The target was an alcohol dehydrogenase-like C-terminal domain-containing protein from Bacillariophyta.

Target sequence: MRVDERFVALVPEEIPSEVVAPLMCGGGTVYEPICNYVKPAMKVAVASIGGLGTSAIKLAKAQGAHVVALSRGEAKREKCLKIGAKEFHACLGDAEKMKGLAGQFDVIIDTCPYNADIGSYLNMLKLGGTYCRVGIPSNENQSFRYDYIPLIFSQKAIAGSVVTGMWRMNQMLRIAAHDPDTFLKDPKEWNVKVAPFAQVNQVMDDLLRGKNTSNYRYVLKW

Starting minibinder sequence: GRVFIRLYLLFRFKGKRYVLDFEVEEKDFDETIKEIDKLAKKYNKNDDDDQVFFLFINHITIIKV

Here is the predicted structure of the unmutated complex.
């Protein structure tokens, strides 16, 4: 097996072995747009609260943002507030509730795996705000349409992000190591299941066939 | 399309933990897993300072060509 040295990172001692890769996977994906767009004191919405959304709340709070969690229902309210959100709104999928948040946010980090009406998200931005999508949608509805004249006059931005570089990844790992109570206390927040390495073929079959309905990410142990 | 699998391998080398972040094409996955398993069984058997702990399979990326 041949590897490029730039793909090897030293693991801080504070990080438990079983959460290193899930933290890199989920945290790194959202850390890139947080570094690019979030500044202290900004009001930042995180849309959809799964593994990516959880990481985005924690990391945006660490950047000094006023974090607002957006979800479809009420079930995740207490969790979001516990991990660092200042506000929670059960508004996604409800056009009238989203309209009530018009002009609120400097940045929206959208981790939702489904297409959404892009206009509803852009309407929630302040003038000059940035909407950044990190959630990969299904094969369906992977495009959107939006009139450029309103975009120009509101000076809003639509961005995408998917990965981060090794330098930012190392920085993110150090942030987690310096605040283990926030990032490392509850590994269940990463939806991680430890399984014997002997199950590797079963795990791959589940991933290839799309049968991972539990949303667990598998860590295979020797 | 070509299918790539993102992998994270956690190991210890000379008392420090490292993570290898890499991709493998689906067609090479079985061979790669056999090589990693062979290395893990070798190191985990005989050396407390050198260990292979975990493999994390992140996601499958399909690149259509």
């Amino acid at each position: 097996m041949r590897v490029d040295e730039r793909f090897v990172a030293l693991v801080p001692e504070e990080i438990p072995s079983e959460v290193v890769a899930p933290l890199m996977c989920g945290g790194g994906t959202v850390y890139e747009p947080i570094c690019n767009y979030v500044k202290p004191a900004m009001k930042v919405a995180v849309a959809s609260i799964g593994g990516l959304g959880t990481s985005a709340i924690k990391l945006a709070k660490a950047q000094g943002a006023h974090v607002v969690a957006l979800s479809r229902g009420e079930a995740k309210r207490e969790k979001c507030l516990k991990i660092g959100a200042k506000e929670f709104h059960a508004c996604l999928g409800d056009a009238e509730k989203m309209k009530g948040l018009a002009g609120q946010f400097d940045v929206i980090i959208d981790t939702c795996p489904y297409n959404a009406d892009i206009g509803s998200y852009l309407n929630m931005l302040k003038l000059g705000g940035t909407y950044c999508r990190v959630g990969i949608p299904s094969n369906e509805n992977q495009s959107f349409r939006y009139d450029y004249i309103p975009l120009i006059f509101s000076q809003k931005a639509i961005a995408g992000s998917v990965v981060t570089g090794m330098w930012r990844m190392n920085q993110m790992l150090r942030i987690a190591a310096h605040d283990p109570d926030t990032f490392l206390k509850d590994p269940k927040e990463w939806n991680v299941k430890v399984a014997p390495f002997a199950q590797v073929n079963q795990v791959m079959d589940d991933l290839l066939r799309g049968k991972n309905t539990s949303n667990y990410r598998y860590v295979l142990k020797w | 399309g070509r299918v790539f699998i993102r992998l994270y391998l956690l190991f210890r080398f000379k008392g420090k933990r490292y993570v290898l972040d890499f991709e493998v094409e689906e067609k090479d996955f079985d061979e790669t897993i056999k090589e990693i398993d062979k290395l893990a069984k070798k190191y985990n058997k005989n050396d407390d300072d050198d260990q292979v702990f975990f493999l994390f399979i992140n996601h499958i990326t399909i690149i259509k060509v």

Every structure and binding call below was a prediction from a modeled interface, not a measurement.

Against the target, the Leu10Pro+Phe54Ser+Phe56Lys variant was predicted to perform far worse than the starting parent sequence. No reliable complex emerged. In the parent, Phe54 and Phe56 on binder strand 3 had covered a patch including target Ala21, Pro22 and Val219. Polar replacements probably suited it poorly, and proline may also have disrupted strand 1.

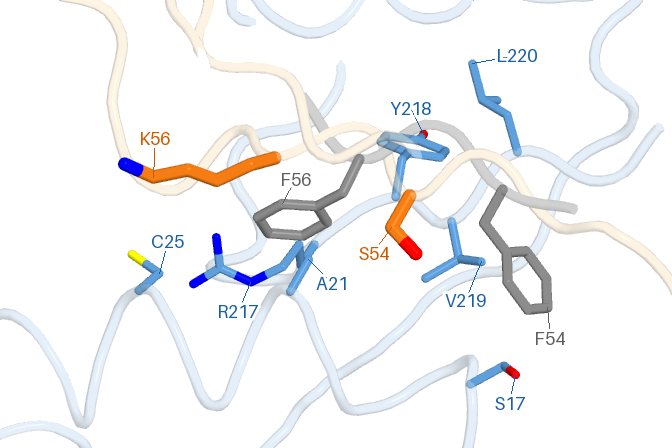
Phe56Lys and Phe54Ser near target Ala21 and Val219, with old side chains gray, new ones orange and target residues blue. These views use one predicted model apiece and draw its polar contacts as dashes; the text counts only contacts that most of the models share.

The call for Phe29Leu+Asp30Lys+Asn58Asp was that predicted binding stayed flat. On the binder helix, the smaller Leu29 kept target Met204 but lost Val200. Binder Lys30 and Ile33 picked up Met204 as Ile5 and Ile57 let it go, suggesting that packing had merely been redistributed. The parent sequence stayed.

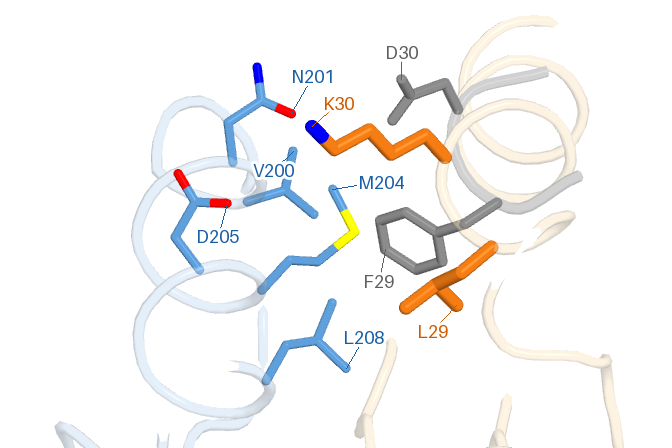
Phe29Leu and Asp30Lys near target Val200, Asn201 and Met204.

With Ile5Phe+Arg17Lys+Ala40Val+Leu55Ile in place, the binder appeared to match the parent sequence in the model. On strand 2, Lys17 gave up arginine's hydrogen bonds to the backbone of target Pro12 and Glu13 but kept those to Ile15 and Ser17. A new salt bridge from binder Arg12 to target Glu13 may have compensated. Phe5 and Ile55 reached target Leu208 and Phe197, respectively, but nothing was carried forward.

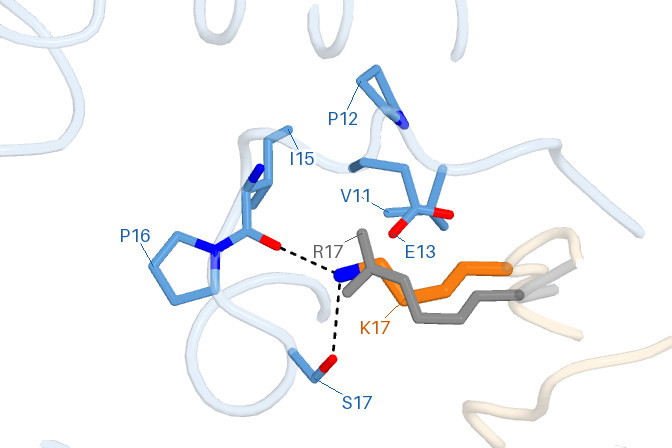
Arg17Lys beside target Val11, Glu13, Ile15 and Ser17.

With Tyr8Pro+Leu10Phe+Asp37Ser+Phe56Trp, the computed association deteriorated sharply. The binder could not be placed with confidence, leaving no new contacts to interpret. Proline probably disturbed strand 1 where Tyr8 had covered target Ala21, Met24 and Cys25, and the larger side chains at binder positions 10 and 56 may have crowded the same helical surface.

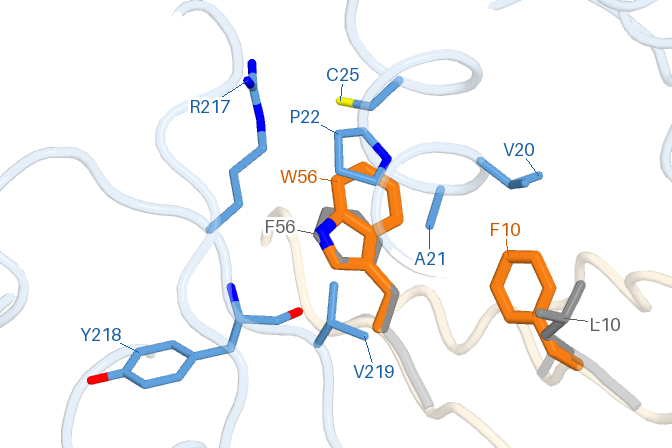
Phe56Trp and Leu10Phe near target Val20, Ala21 and Tyr218.

Arg17Met+Val19Leu+Glu26Ala yielded a much looser predicted binder. Its bound position was uncertain. Methionine could not supply the side-chain hydrogen bonds that Arg17 had donated to the target loop from Pro12 to Ile15. Leucine may also have fitted poorly where Val19 had nestled among target Ala9, Val11, Val20 and Met24.

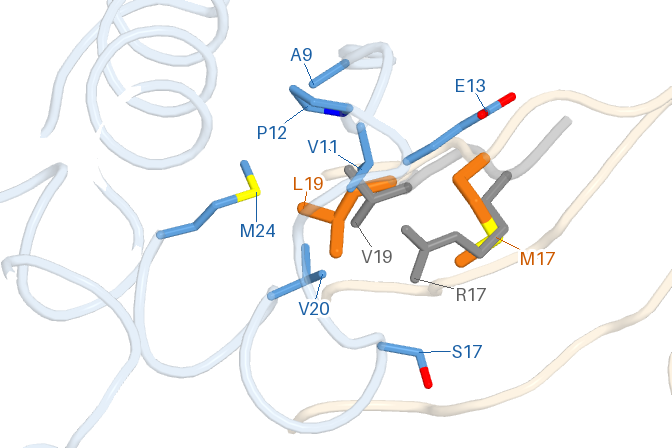
Val19Leu and Arg17Met near target Val11, Ser17 and Met24.

For Leu10Met+Phe29Glu+Phe54Pro+Phe56Leu, the direction of predicted binding was downward. Pro54 no longer reached target Glu18 or Lys221, and Leu56 lost target Cys25 and Val219. The neighboring backbone hydrogen bond between binder Phe53 and target Trp222 also disappeared, consistent with proline distorting strand 3. The starting design remained the parent.

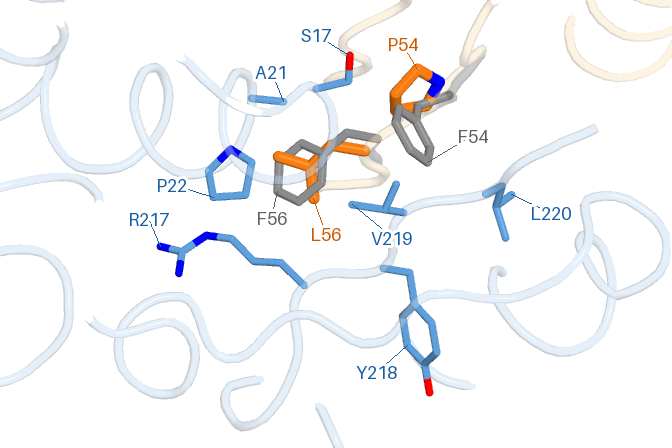
Phe56Leu and Phe54Pro near target Ser17, Ala21 and Val219.

Against the target, the Ile5Gln+Tyr8Phe+Arg17Lys variant was predicted to perform on par with the parent sequence. Gln5 left target Met204 and Phe8 lost target Cys25, while Lys17 again came with the salt bridge between binder Arg12 and target Glu13. Losses and gains apparently balanced, and the variant was not kept.

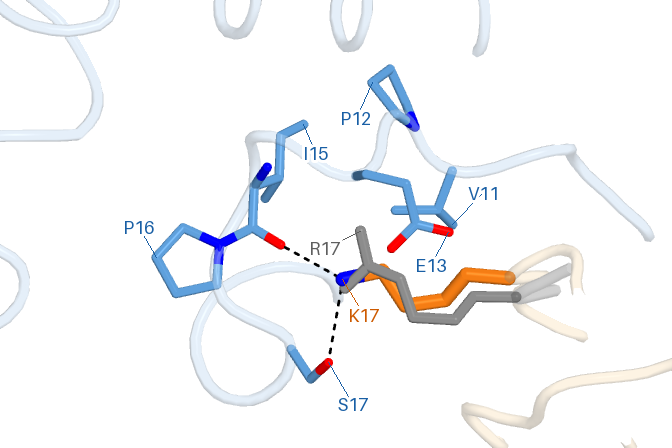
Arg17Lys beside target Pro12, Glu13 and Ile15.

The call for Arg17Lys+Asp21Ile+Phe53Glu+Phe54Tyr was that predicted binding went up. Ile21 preserved strand 2's backbone pairing with target Phe7 and added nonpolar packing against Met24 and Met166, a surface ill suited to aspartate. On strand 3, Glu53 gained a hydrogen bond to target Ser17, and Tyr54 extended to target Val194. The binder's Arg12 salt bridge returned too. No single mutation could be credited, and all four entered the parent sequence.

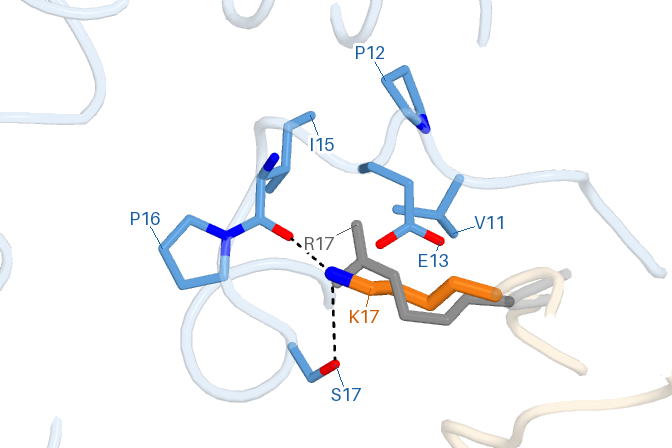
Arg17Lys near target Val11, Ile15 and Ser17.

With Arg6Val+Phe22Met+Glu23Arg in place, the modeled binder appeared to match the new parent sequence. Arg23 replaced a like-charge pairing with target Glu5 by a salt bridge and a backbone hydrogen bond. Met22, however, only grazed target Arg6, where phenylalanine had rested, which may have offset the gain. The parent was retained.

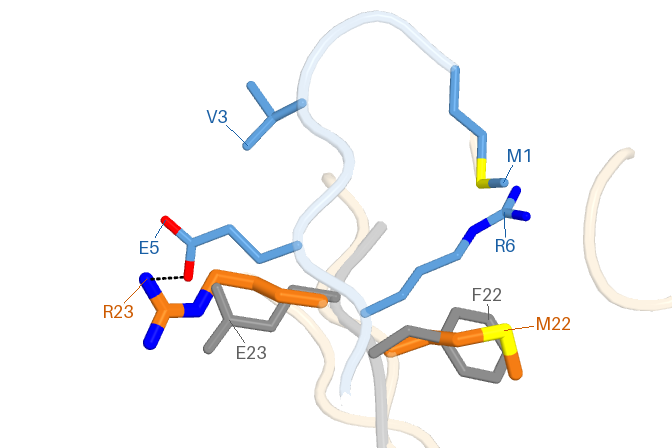
Glu23Arg and Phe22Met near target Glu5 and Arg6.

With Leu20Met+Glu23Asp+Ile33Ala+Leu55Val, the predicted association seemed to hold. Ala33 largely withdrew from target Phe197 and Val200, and Val55 kept its backbone bond to target Leu220 but lost the packing there. Binder Tyr54 gained hydrogen bonds to the backbone of target Ser17 and Ala21, perhaps making up the difference. These mutations were not adopted.

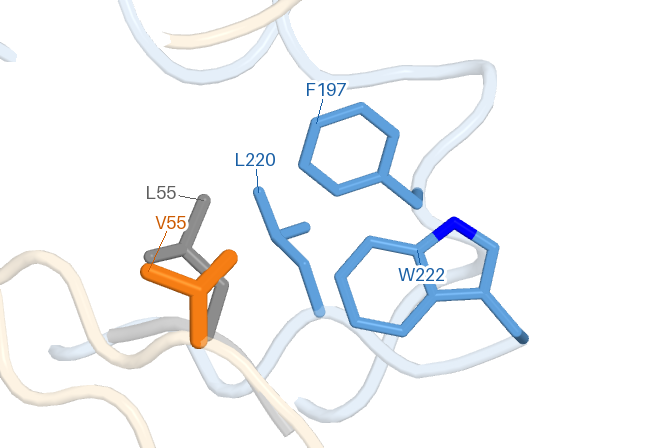
Leu55Val near target Phe197, Leu220 and Trp222.

Ile5Pro+Phe11Ala+Glu53Ile gave a binder expected to be looser than the parent sequence. Ile53 lost both the hydrogen bond to target Ser17 and the backbone pairing with Trp222. Pro5 still touched target Met204, although proline and the removal of the Phe11 ring could each have unsettled binder strand 1.

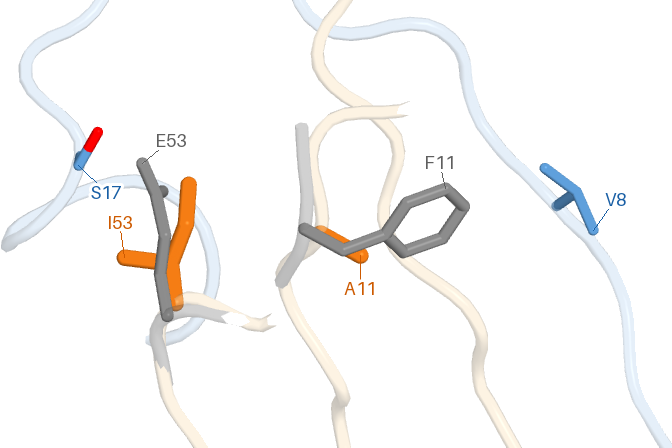
Glu53Ile and Phe11Ala near target Val8 and Ser17.

For Leu10Phe+Lys17Phe+Glu23Ala, predicted binding moved steeply downward. The model offered no trustworthy arrangement of the two chains. A phenyl ring could not replace the hydrogen bonds from Lys17 to target Ile15 and Ser17, and Phe10 may have been too bulky beside target Val20.

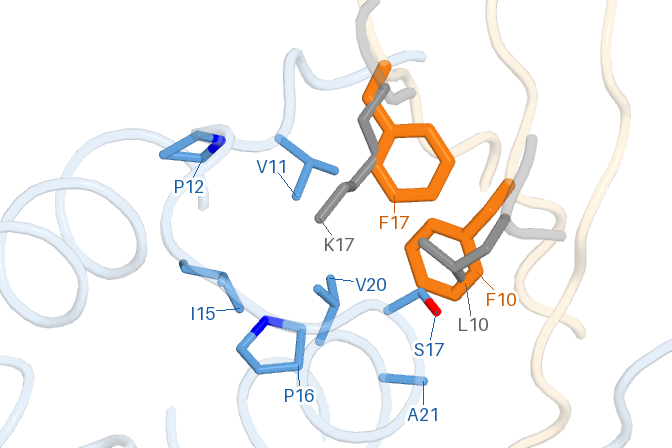
Lys17Phe and Leu10Phe near target Ile15, Ser17 and Val20.

Against the target, the Leu9Phe+Ile21Thr+Glu23Ala+Glu53Asp variant was computed to perform worse than the parent sequence. The smaller, more polar Thr21 stayed paired with target Phe7 but lost Met24 and Met166. Asp53 lost the bond to target Ser17, probably for lack of reach. Contacts acquired with the current parent had thus been undone, and the variant was dropped.

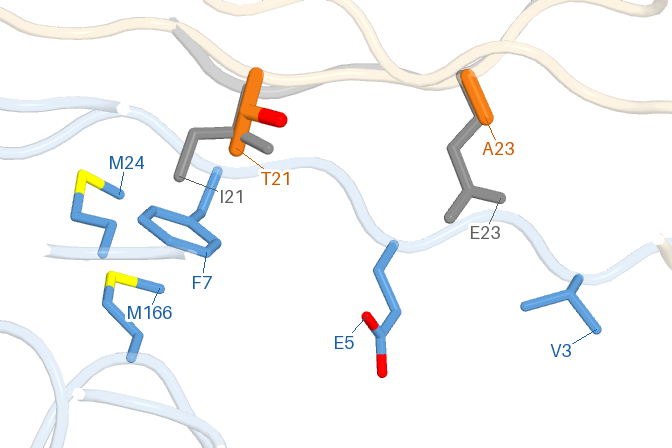
Ile21Thr and Glu23Ala near target Glu5, Phe7, Met24 and Met166.

The call for Leu10Val+Glu26Leu+His59Ile was that predicted binding rose. At the end of strand 3, Ile59 covered target Met204, Leu207 and Leu208, where histidine had reached only Leu208. From the binder helix, Leu26 settled onto that same leucine, while Val10 touched target Ser17 as well as Val20. Matching a hydrophobic helix face with aliphatic side chains was a plausible explanation, though the mutations were not separated. All three joined the parent sequence.

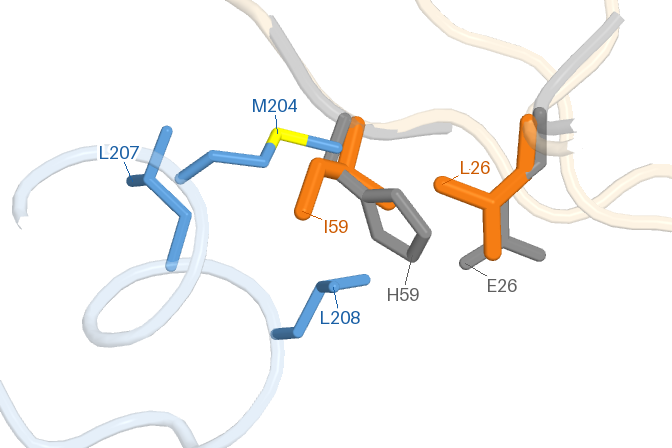
His59Ile and Glu26Leu near target Met204, Leu207 and Leu208.

With Val19Trp+Ile36Val+Ile59Met in place, the modeled binder appeared to underperform the parent sequence. Trp19 spread to target Phe7, Met166 and Met169 and hydrogen-bonded to Asn170, but left Val20, and binder Ile21 lost target Met166. Val36 and Met59 kept their predecessors' partners. The contacts did not clearly explain the decline, though the large ring may have crowded its neighbors.

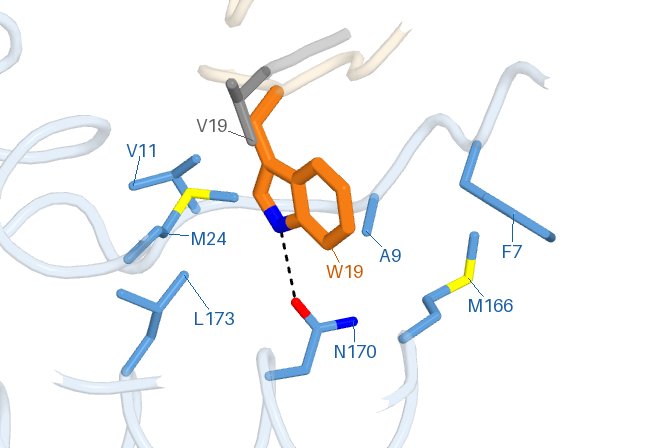
Val19Trp among target Phe7, Met24, Met166 and Asn170.

With Val19Ala+Leu20Lys+Val24Leu, the computed association held about steady. Ala19 lost target Val11 and Val20 but retained Met24 and the backbone bond to Ala9. Lys20 still lay against target Val8, and binder position 24 remained off the interface. Position 19 seemed to tolerate shrinking better than enlargement. The parent sequence was unchanged.

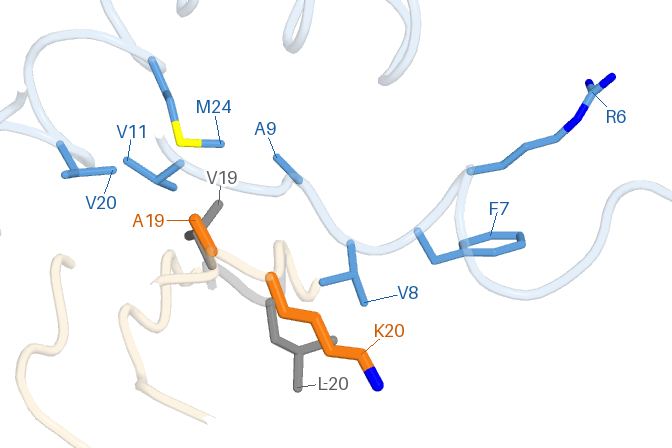
Val19Ala and Leu20Lys near target Val8, Ala9 and Met24.

Ile5Val+Ile21Met+Glu23Thr+Asn44Leu produced a far looser binder in the prediction. Met21 kept target Met166 but lost Met24, and the binder shifted on the target. Its helix residues Phe29 and Ile36 came away from target Met204 and Trp222, respectively. That rearrangement may have driven the loss, but it could not be traced to one mutation.

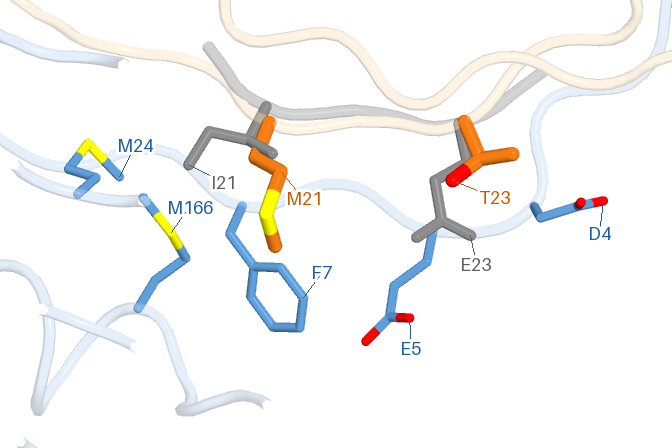
Ile21Met and Glu23Thr near target Glu5, Phe7, Met24 and Met166.

For Tyr8Val+Lys17Gln+Leu20Val+Leu26Arg, the direction of predicted binding was strongly downward. Gln17 preserved lysine's hydrogen bonds, so any cost there may have come from losing the positive charge near backbone carbonyls and Glu13 of the target. Val8 lost target Cys25, Arg26 put a charge against target Leu208, and binder Glu53 lost its bonds to target Ser17 and Trp222. Any of these could have contributed.

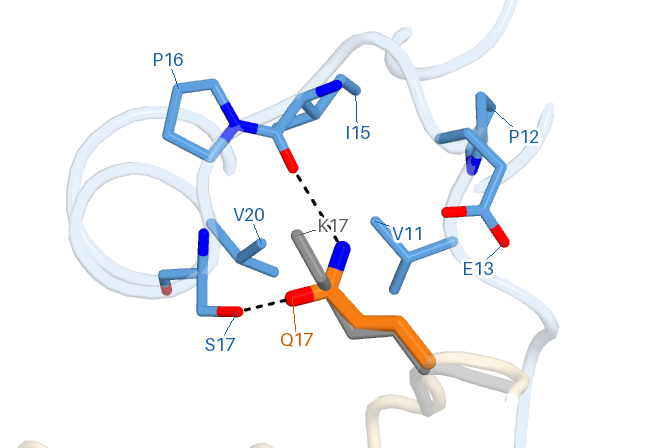
Lys17Gln beside target Val11, Glu13, Ile15 and Ser17.

The best design carried Leu10Val+Arg17Lys+Asp21Ile+Glu26Leu+Phe53Glu+Phe54Tyr+His59Ile. It was predicted to bind far better than the starting design, with a confidently modeled interface.

Final sequence: GRVFIRLYLVFRFKGKKYVLIFEVELKDFDETIKEIDKLAKKYNKNDDDDQVEYLFINIITIIKV

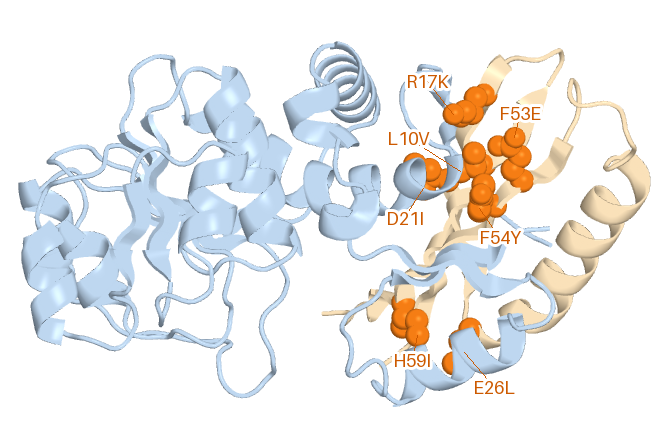
The final complex, with the target pale blue, the binder pale orange and side chains that differ from the start as orange spheres.

The predictions favored a binder that paired with two target strands: strand 2 along target Phe7, Ala9 and Val11, and strand 3 along target Leu220 and Trp222. Because mutations always came in groups, side-chain preferences remained inferences. The favored polar residues were lysine or arginine at binder position 17, donating hydrogen bonds to the target loop, and glutamate at 53, reaching target Ser17. The favored packing used isoleucine at 21 against target Met24 and Met166, Tyr54 and Phe56 over the surface around target Ala21 and Val219, and aliphatic residues at 26 and 59 against the target helix bearing Leu208. Compact hydrophobic residues such as valine suited binder positions 10 and 19.

The predictions disfavored variants with proline in the binder strands, an uncharged residue at 17, extra bulk at 10 or 19, or replacements for Ile21, Glu53 or Phe56. Added contacts were no guarantee of better predicted binding when existing packing was lost alongside them.